# A minibinder against nicotinate-nucleotide pyrophosphorylase

The target is nicotinate-nucleotide pyrophosphorylase [carboxylating] from Thermoplasmata, and the binder is a helical design of 68 residues. All structures and binding outcomes here are computed, not measured.

Target sequence: MRAPDLRPFLEEDVGDGDVTSQVFLPPGNGKAIITCESDSVVAGLEEAAGIFSIMGVKCRTFVKDGDRVSGGTVVMMCEGDLRALMTCERTALNFLMRMSGIAEMTYEISAKVHEKDPGLMIAGTRKTTPGFRYFEKKAVALGGGWPHRMGLWDMAMVKDNHIAACGGIDAALARMKDVPKGIPVEIEVLDLEEGLKAAGSGAAIIMADHFPPEECRNLREAVRRIDPSIKIEASGNITADTAADYAGCADIVSIGALTHSPKATHFSMDIE

Starting design: MRRFRLNPFGPHFRYFDMLEDVFGDENEDIMEDFREDLEEIRDRGDPNWFEEFYERLDEFRERIRRRR

Predicted starting complex, target first:
Amino acid sequence: MRAPDLRPFLEEDVGDGDVTSQVFLPPGNGKAIITCESDSVVAGLEEAAGIFSIMGVKCRTFVKDGDRVSGGTVVMMCEGDLRALMTCERTALNFLMRMSGIAEMTYEISAKVHEKDPGLMIAGTRKTTPGFRYFEKKAVALGGGWPHRMGLWDMAMVKDNHIAACGGIDAALARMKDVPKGIPVEIEVLDLEEGLKAAGSGAAIIMADHFPPEECRNLREAVRRIDPSIKIEASGNITADTAADYAGCADIVSIGALTHSPKATHFSMDIE
Amino acid sequence: MRRFRLNPFGPHFRYFDMLEDVFGDENEDIMEDFREDLEEIRDRGDPNWFEEFYERLDEFRERIRRRR
Repeated sequence: MRAPDLRPFLEEDVGDGDVTSQVFLPPGNGKAIITCESDSVVAGLEEAAGIFSIMGVKCRTFVKDGDRVSGGTVVMMCEGDLRALMTCERTALNFLMRMSGIAEMTYEISAKVHEKDPGLMIAGTRKTTPGFRYFEKKAVALGGGWPHRMGLWDMAMVKDNHIAACGGIDAALARMKDVPKGIPVEIEVLDLEEGLKAAGSGAAIIMADHFPPEECRNLREAVRRIDPSIKIEASGNITADTAADYAGCADIVSIGALTHSPKATHFSMDIE
Repeated sequence: MRRFRLNPFGPHFRYFDMLEDVFGDENEDIMEDFREDLEEIRDRGDPNWFEEFYERLDEFRERIRRRR
């Protein structure tokens, strides 16, 4: 899998041209600095530099993606045509703001959870901005989380609707032999009984959707008696405030809010 | 002070361990190659490590799929 082309994101903003810069900026070169305005994990430096590069602007980074910095840290310097600098600014900062916000939220939740359970992994979901999933899942990874599957091709996830369409858990499990080799399977279960059936089926992950923490712990303990390699994932409206309740209860907690509702990290660009 | 670099590889190596548990017994050679690739990616620490990881995962998946 390859990184998406960045040009469409710049083209969305540019259209037929940057009318303000064409009228109000003289020809000539300029230099700009980009500052992270709050404490945050920095993510999207590679993408921001790529946006500037489309218009021939050269950038130097002073930190790396994945670094956590304090507010006021200069993260990048860009030099090139003054009009190109101004034309690229918003698109470049949008990548930094969105990706850093996701990475910081992932970091903060992970740090809090790991005080109680260093083994509990925070995971992303497919609840991503249409067209931006690659970058949002990259931001989860840069924040120290697991992106989870990148899409429908990447892992089989047998959910309640699939199970119902099969005619129940036993009928769904009978289809496990038909999953293509190299594709791990995750199965959602309603209770302990389904969990024990799924544990005998070759699933890599059992999802405890909307289980309270104590019930998730009970499921994990029972599944481990059958196959200790199977991971238990807790999911279903888990938030920054509730993820730590699953410490000692699950192996993975997936959180849609990492990618559907993150608070942006603010960045600014100033011409020198 | 809280300026530091996060280590993103823990969750990805835990994902590798899960794949090894599921697919490793019949694919030892493929798993060894994939592990070596991931360890090199981790040890280099290049900015493009995320793209490289998922390229190796795609190759791993293709090799497993083609094996009878």

The design lays its first and third helices against the target. Along helix 1, F4, R5 and L6 meet the region around target D67, P11 and Y15 rest on target W146, and M18, L19, V22 and F23 cover a largely nonpolar surface around target P184 and A204. On helix 3, F50 nestles among target Y134, K137, K138, A141 and M150, while R61 forms a salt bridge with target D154.

## Round 1: M1L and I64L

With M1L and I64L, predicted binding is weaker than for the starting design, which remains the running best. Binder residue 1 only grazes the target in either form. On helix 3, I64 lies against target K181 and G182, whereas leucine keeps only K181. Side-chain branching may matter here, although the replacements are not tested separately.

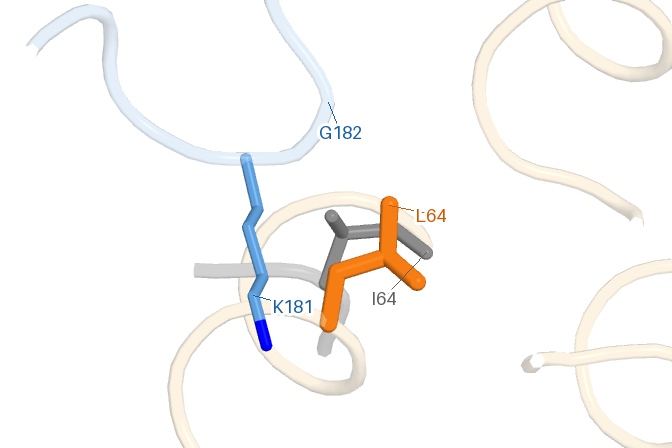
I64L beside target K181 and G182, with the old side chain gray, the new one orange and target residues blue. Throughout, dashed lines are the polar contacts of just the one model drawn; the discussion ignores those that don't recur across predictions.

## Round 2: L6E and R14E

Computed binding goes down with L6E and R14E, and both are dropped. L6 touches target V41, Y107 and G143 and shares a backbone hydrogen bond with G66; glutamate keeps none of this. E14 still meets target M121 but loses the hydrogen bond to the G119 backbone, plausibly because a carboxylate cannot donate one.

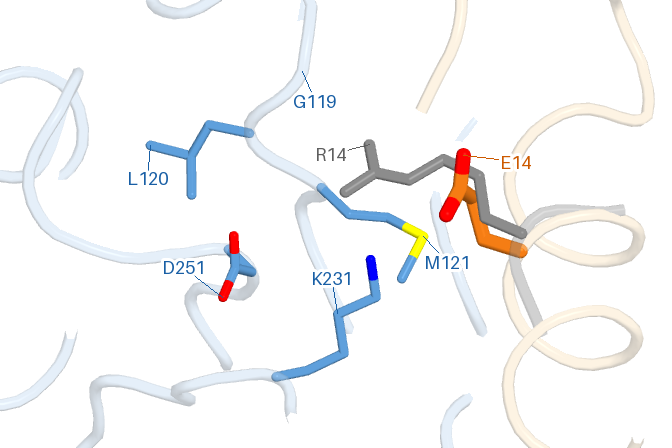
R14E near target G119, M121 and D251.

## Round 3: R14Q and D21A

R14Q and D21A make predicted binding stronger, giving a new running best. Glutamine preserves both the hydrogen bond to target G119 and the contact with M121, suggesting that position 14 needs a donor more than a positive charge. Alanine largely withdraws from target S229, and binder M18 gains target K231. Either replacement could supply the benefit.

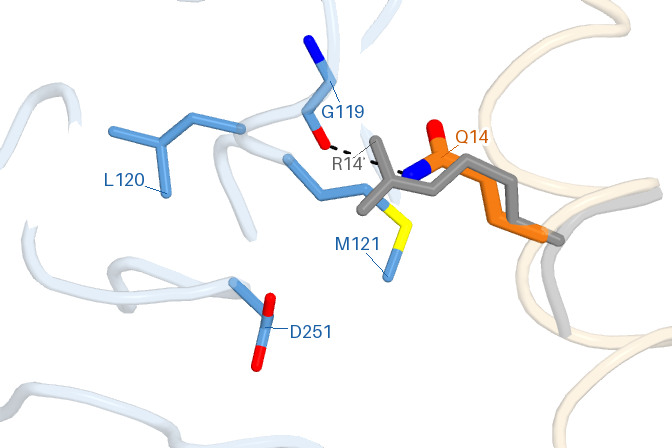
R14Q with target G119, L120 and M121.

## Round 4: R5K and R61L

Predicted binding is far weaker after R5K and R61L, and neither is kept. In the running best, R5 pairs with target D67, while R61 pairs with target D154 and hydrogen-bonds to the backbone of D154 and G182. The variant cannot be placed reliably. Lysine retains a charge, but leucine has no polar group, making it the likelier cause.

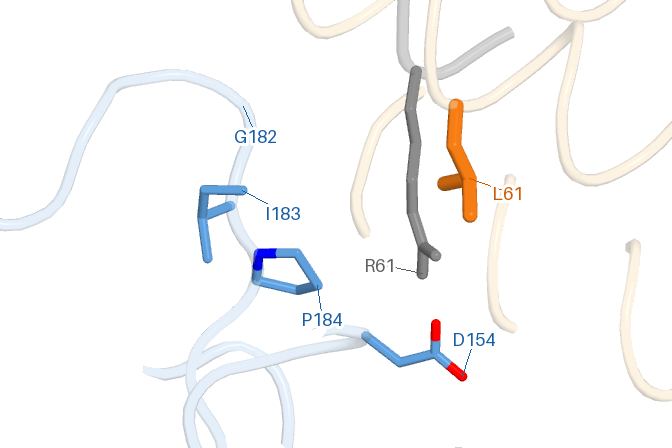
R61L beside target D154, G182 and I183.

## Round 5: R65W and R67K

The replacements R65W and R67K lower computed binding and are discarded. Both arginines sit near the end of helix 3 and only brush the target around K181. Tryptophan stays equally peripheral, and lysine finds no lasting partner. Such marginal contacts do not explain the decline.

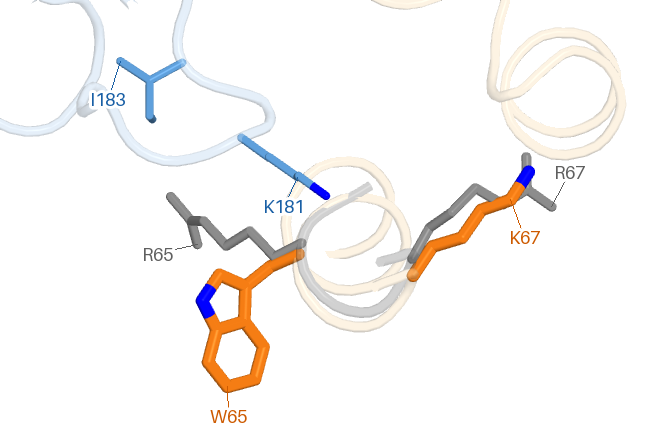
R65W and R67K near target K181 and I183.

## Round 6: R5D, M18L and F23Y

Together, R5D, M18L and F23Y weaken predicted binding, so the running best stands. Aspartate forfeits the salt bridge to target D67. L18 keeps target I205 but trades W146 and K231 for P184 and A204. Y23 hydrogen-bonds to the target backbone at G182 and I183, yet loses its packing against I183 and P184. The new bonds apparently fail to cover the combined losses.

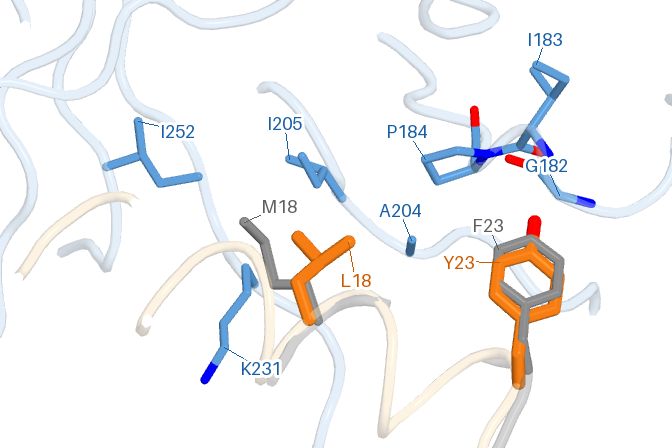
M18L and F23Y among target G182, I183, P184, A204 and I205.

## Round 7: R5L and E51H

Computed binding drops sharply with R5L and E51H, which are set aside. No dependable model of the complex emerges. Leucine cannot replace the salt bridge from R5 to target D67, and histidine may disturb the place where E51, on helix 3, rests on target R2 and bonds to the A3 backbone.

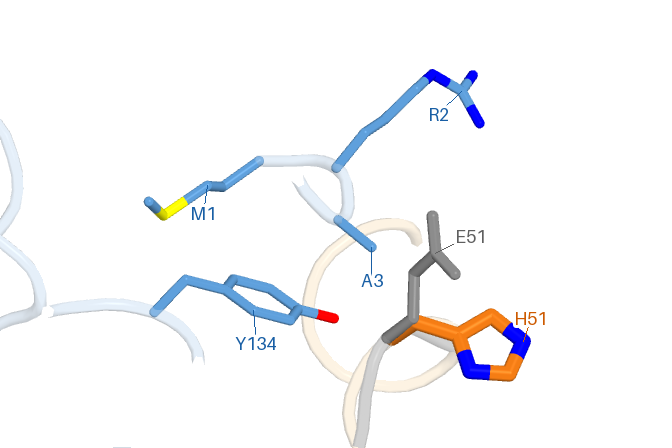
E51H laid onto the earlier design's pose, near target M1, R2 and A3.

## Round 8: P8I and P47D

With P8I and P47D, computed binding goes up, and both join the running best. Each proline merely skims the target. I8 now presses against target L142, a natural hydrophobic partner, and may also make helix 1 more regular. D47, in the loop before helix 3, contacts target E46, though two acids are not an obvious match. Their separate contributions are unknown.

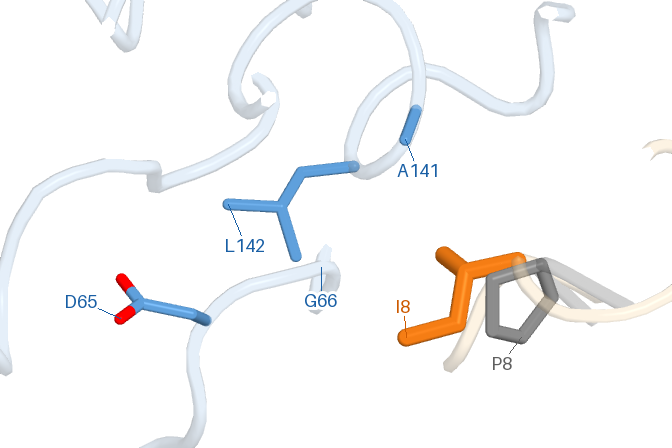
P8I beside target A141 and L142.

## Round 9: R2L and F50L

R2L and F50L leave predicted binding far weaker and are not retained. Binder R2 hardly reaches the target, but F50 fills a pocket lined by target Y134, K137, K138, A141, P147 and M150. The variant has no trustworthy placement; a reasonable inference is that leucine fills this space less well than a flat ring.

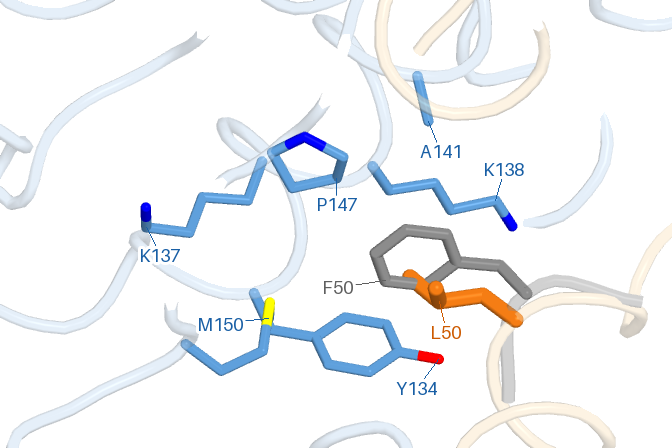
F50L laid onto the earlier design's pose, among target Y134, K138, A141 and M150.

## Round 10: N7R, E32R and R61Q

Predicted binding is stronger with N7R, E32R and R61Q, and all three carry forward. Where N7 only grazes target G144, R7 hydrogen-bonds to the target backbone at G66 and G143 and leans on Y107, which binder F4 releases. Position 32, on helix 2, stays out of contact. Q61 gives up packing and the salt bridge but retains hydrogen bonds to the backbone of target D154 and G182. A charge at 61 thus appears dispensable, at least alongside the new R7 contacts.

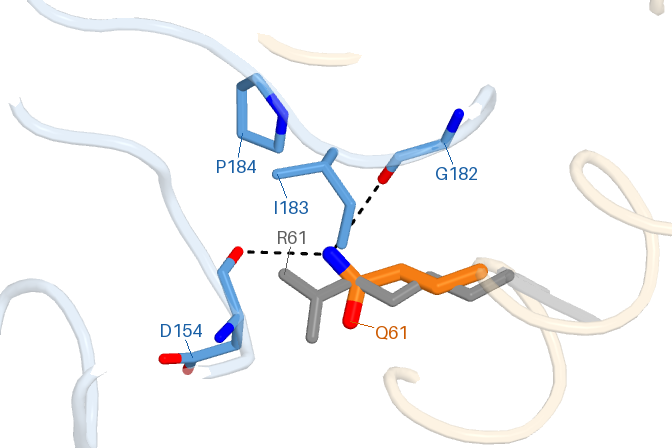
R61Q with target D154, G182 and I183.

## Round 11: F23S and R67K

After F23S and R67K, computed binding goes down, and the pair is dropped. F23 covers target G182, I183 and P184, whereas serine scarcely reaches G182. Binder V22 and E26 gain contacts nearby, but H12, Q14 and Y15 lose some. Since position 67 has no stable partner either way, the missing ring is the more plausible cause.

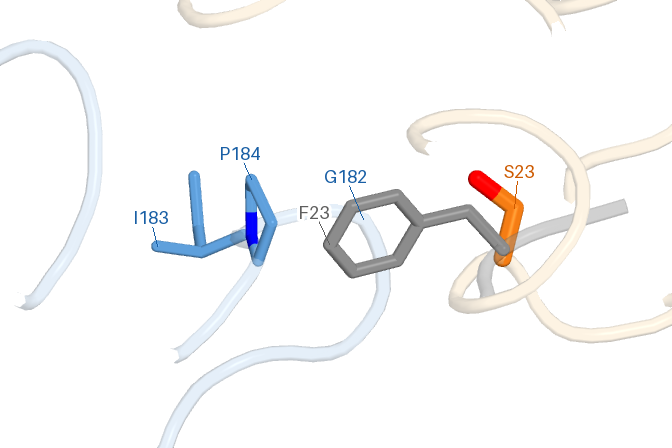
F23S beside target G182, I183 and P184.

## Round 12: F50W and Q61M

F50W with Q61M sends computed binding steeply down, leaving the running best unchanged. The bound arrangement becomes uncertain. Tryptophan may be too bulky for the pocket around target Y134 and A141, and methionine cannot reproduce glutamine's hydrogen bonds to target D154 and G182. Either could account for the loss.

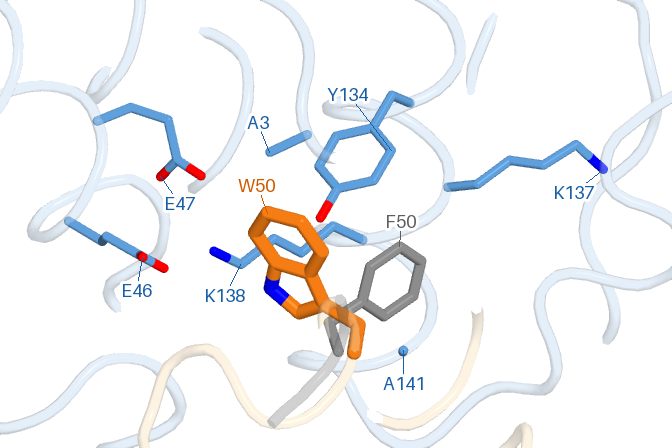
F50W laid onto the earlier design's pose, near target E46, Y134, K138 and A141.

## Round 13: Y15A, L19M and R67H

Predicted binding is weaker with Y15A, L19M and R67H, so none is adopted. A15 still touches target W146 but no longer reaches M155. M19 keeps leucine's contact with target P184, and H67 just brushes target K181. Binder F50 also loses target P147 and M150, hinting that changes on helix 1 can loosen the seating of helix 3.

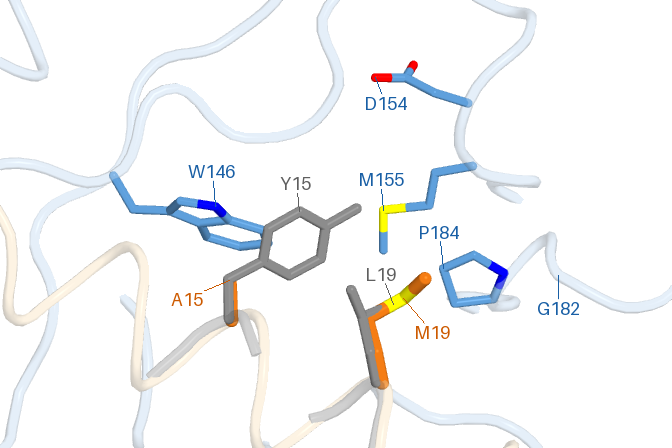
Y15A and L19M with target W146, M155 and P184.

## Round 14: V22A and R56K

The pair V22A and R56K makes predicted binding far weaker and is rejected. The binder shifts: residue 22 leaves target A204 for D65, F4 loses target D67, and H12 and F50 both lose target P147. Position 56 has no lasting contact before or after. The small local changes do not readily explain such a move.

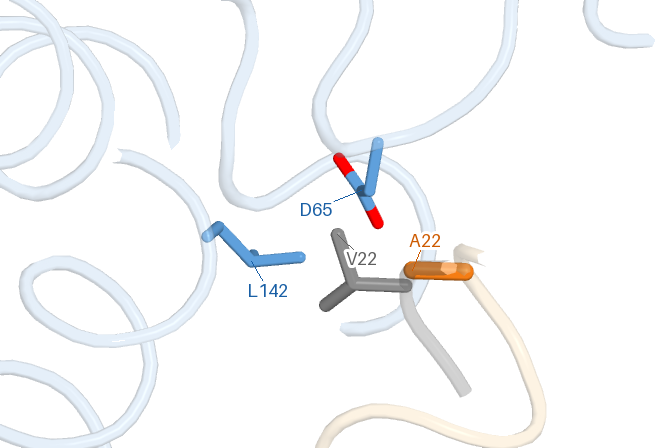
V22A near target D65 and L142, with the old binder laid onto the new pose.

## Round 15: F4R and H12F

Computed binding goes up with F4R and H12F, and this variant becomes the running best. R4 keeps the contacts with target G66 and D67, adding a salt bridge to D67, a hydrogen bond to the D65 backbone and packing against K64. F12 retains target P147 and extends to A141. Binder R7 loses its hydrogen bond to target G143 but settles against G144. Charge pairing and broader nonpolar contact may both contribute.

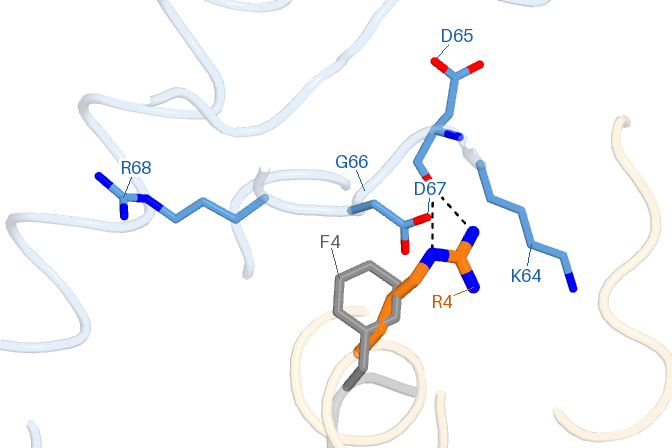
F4R beside target K64, D65, G66 and D67.

## Round 16: Y15R and L19V

With Y15R and L19V, predicted binding is much weaker, and both are discarded. Y15 lies on target W146 and M155, and L19 on target P184; the variant yields no reliable arrangement for comparison. A charge on this hydrophobic surface is probably costly, and valine is both shorter than leucine and less suited to a helix.

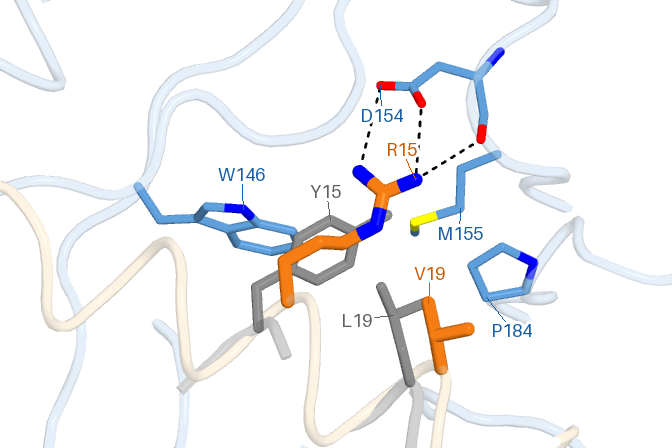
Y15R and L19V near target W146, M155 and P184.

## Round 17: M18I, V22A and R56K

M18I, V22A and R56K leave computed binding essentially unchanged, and the running best stays. I18 holds target I205 and K231 but loses W146, while A22 only skims target A204. V22A and R56K, so costly in round 14, are tolerated here. R4 and F12 may steady the binder, or M18I may compensate.

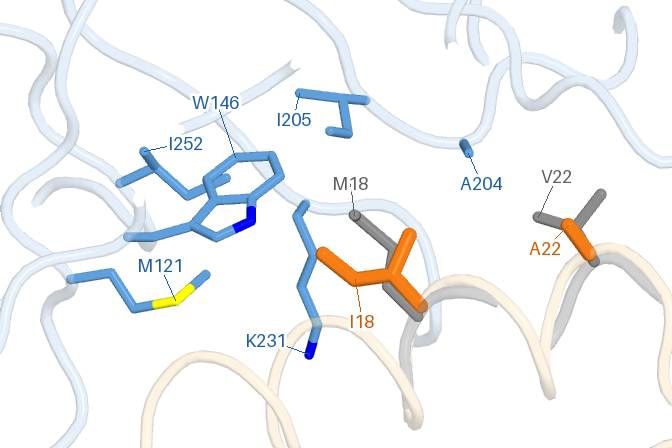
M18I and V22A with target W146, A204, I205 and K231.

## Round 18: F23Q, F50D and Q61T

Computed binding falls a long way with F23Q, F50D and Q61T, and none is kept. Q23 exchanges the ring's packing for a hydrogen bond to the target G182 backbone, and T61 loses hold of the target. D50 bonds to target Y134 and pairs with K138, but abandons much of the pocket and sits near the like charge of target E46. The new polar contacts seem poor substitutes for those lost.

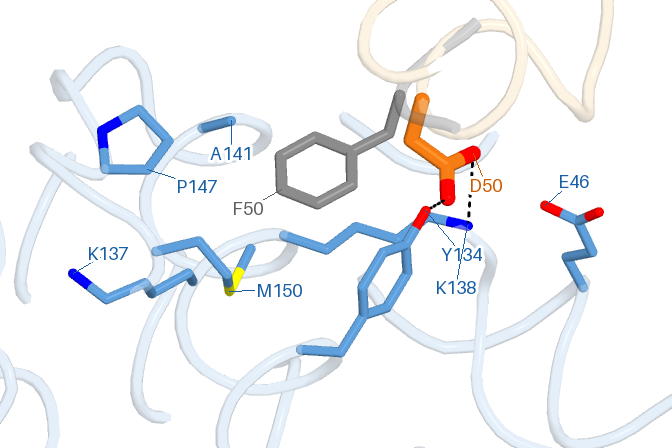
F50D among target E46, Y134, K138 and M150.

## The resulting design

The best design overall comes from round 15, with predicted binding far stronger than at the start and a confidently modelled interface. It carries F4R, N7R, P8I, H12F, R14Q, D21A, E32R, P47D and R61Q.

Final sequence: MRRRRLRIFGPFFQYFDMLEAVFGDENEDIMRDFREDLEEIRDRGDDNWFEEFYERLDEFQERIRRRR

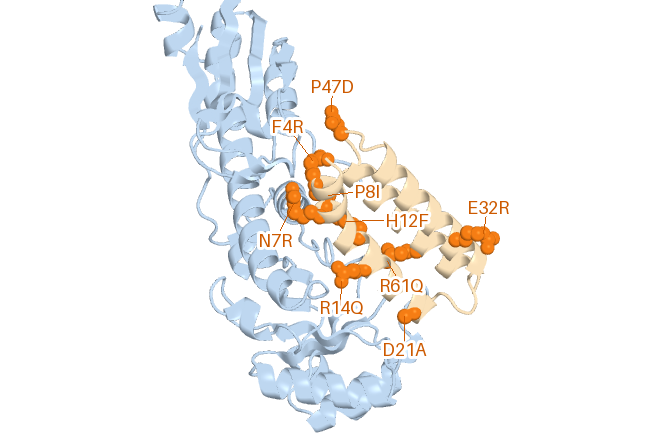
The whole final complex, with the target pale blue, the binder pale orange and side chains that differ from the start as orange spheres.

## What this target wants from a binder

The predictions favor a hydrophobic face spread over helices 1 and 3. Phenylalanine suits position 50, in the pocket around target Y134 and A141, and position 23, over target G182 to P184. Y15, M18 and L19 cover the surface around target W146, I205 and P184, and nonpolar I8 and F12 extend the face to target L142 and P147.

Around this face, they favor hydrogen-bond donors that reach the target backbone: arginine at 4, which also pairs with target D67, arginine at 7, and glutamine at 14 and 61. Keeping R5 and E51 also appears prudent.

They disfavor designs that resize the rings at 23 and 50 or make them polar, shrink or charge position 15, put acids at 6 and 14, or leave position 61 without a long polar side chain. Because every round combines replacements, these preferences are inferences, and the same replacements can fare differently as the rest of the binder changes.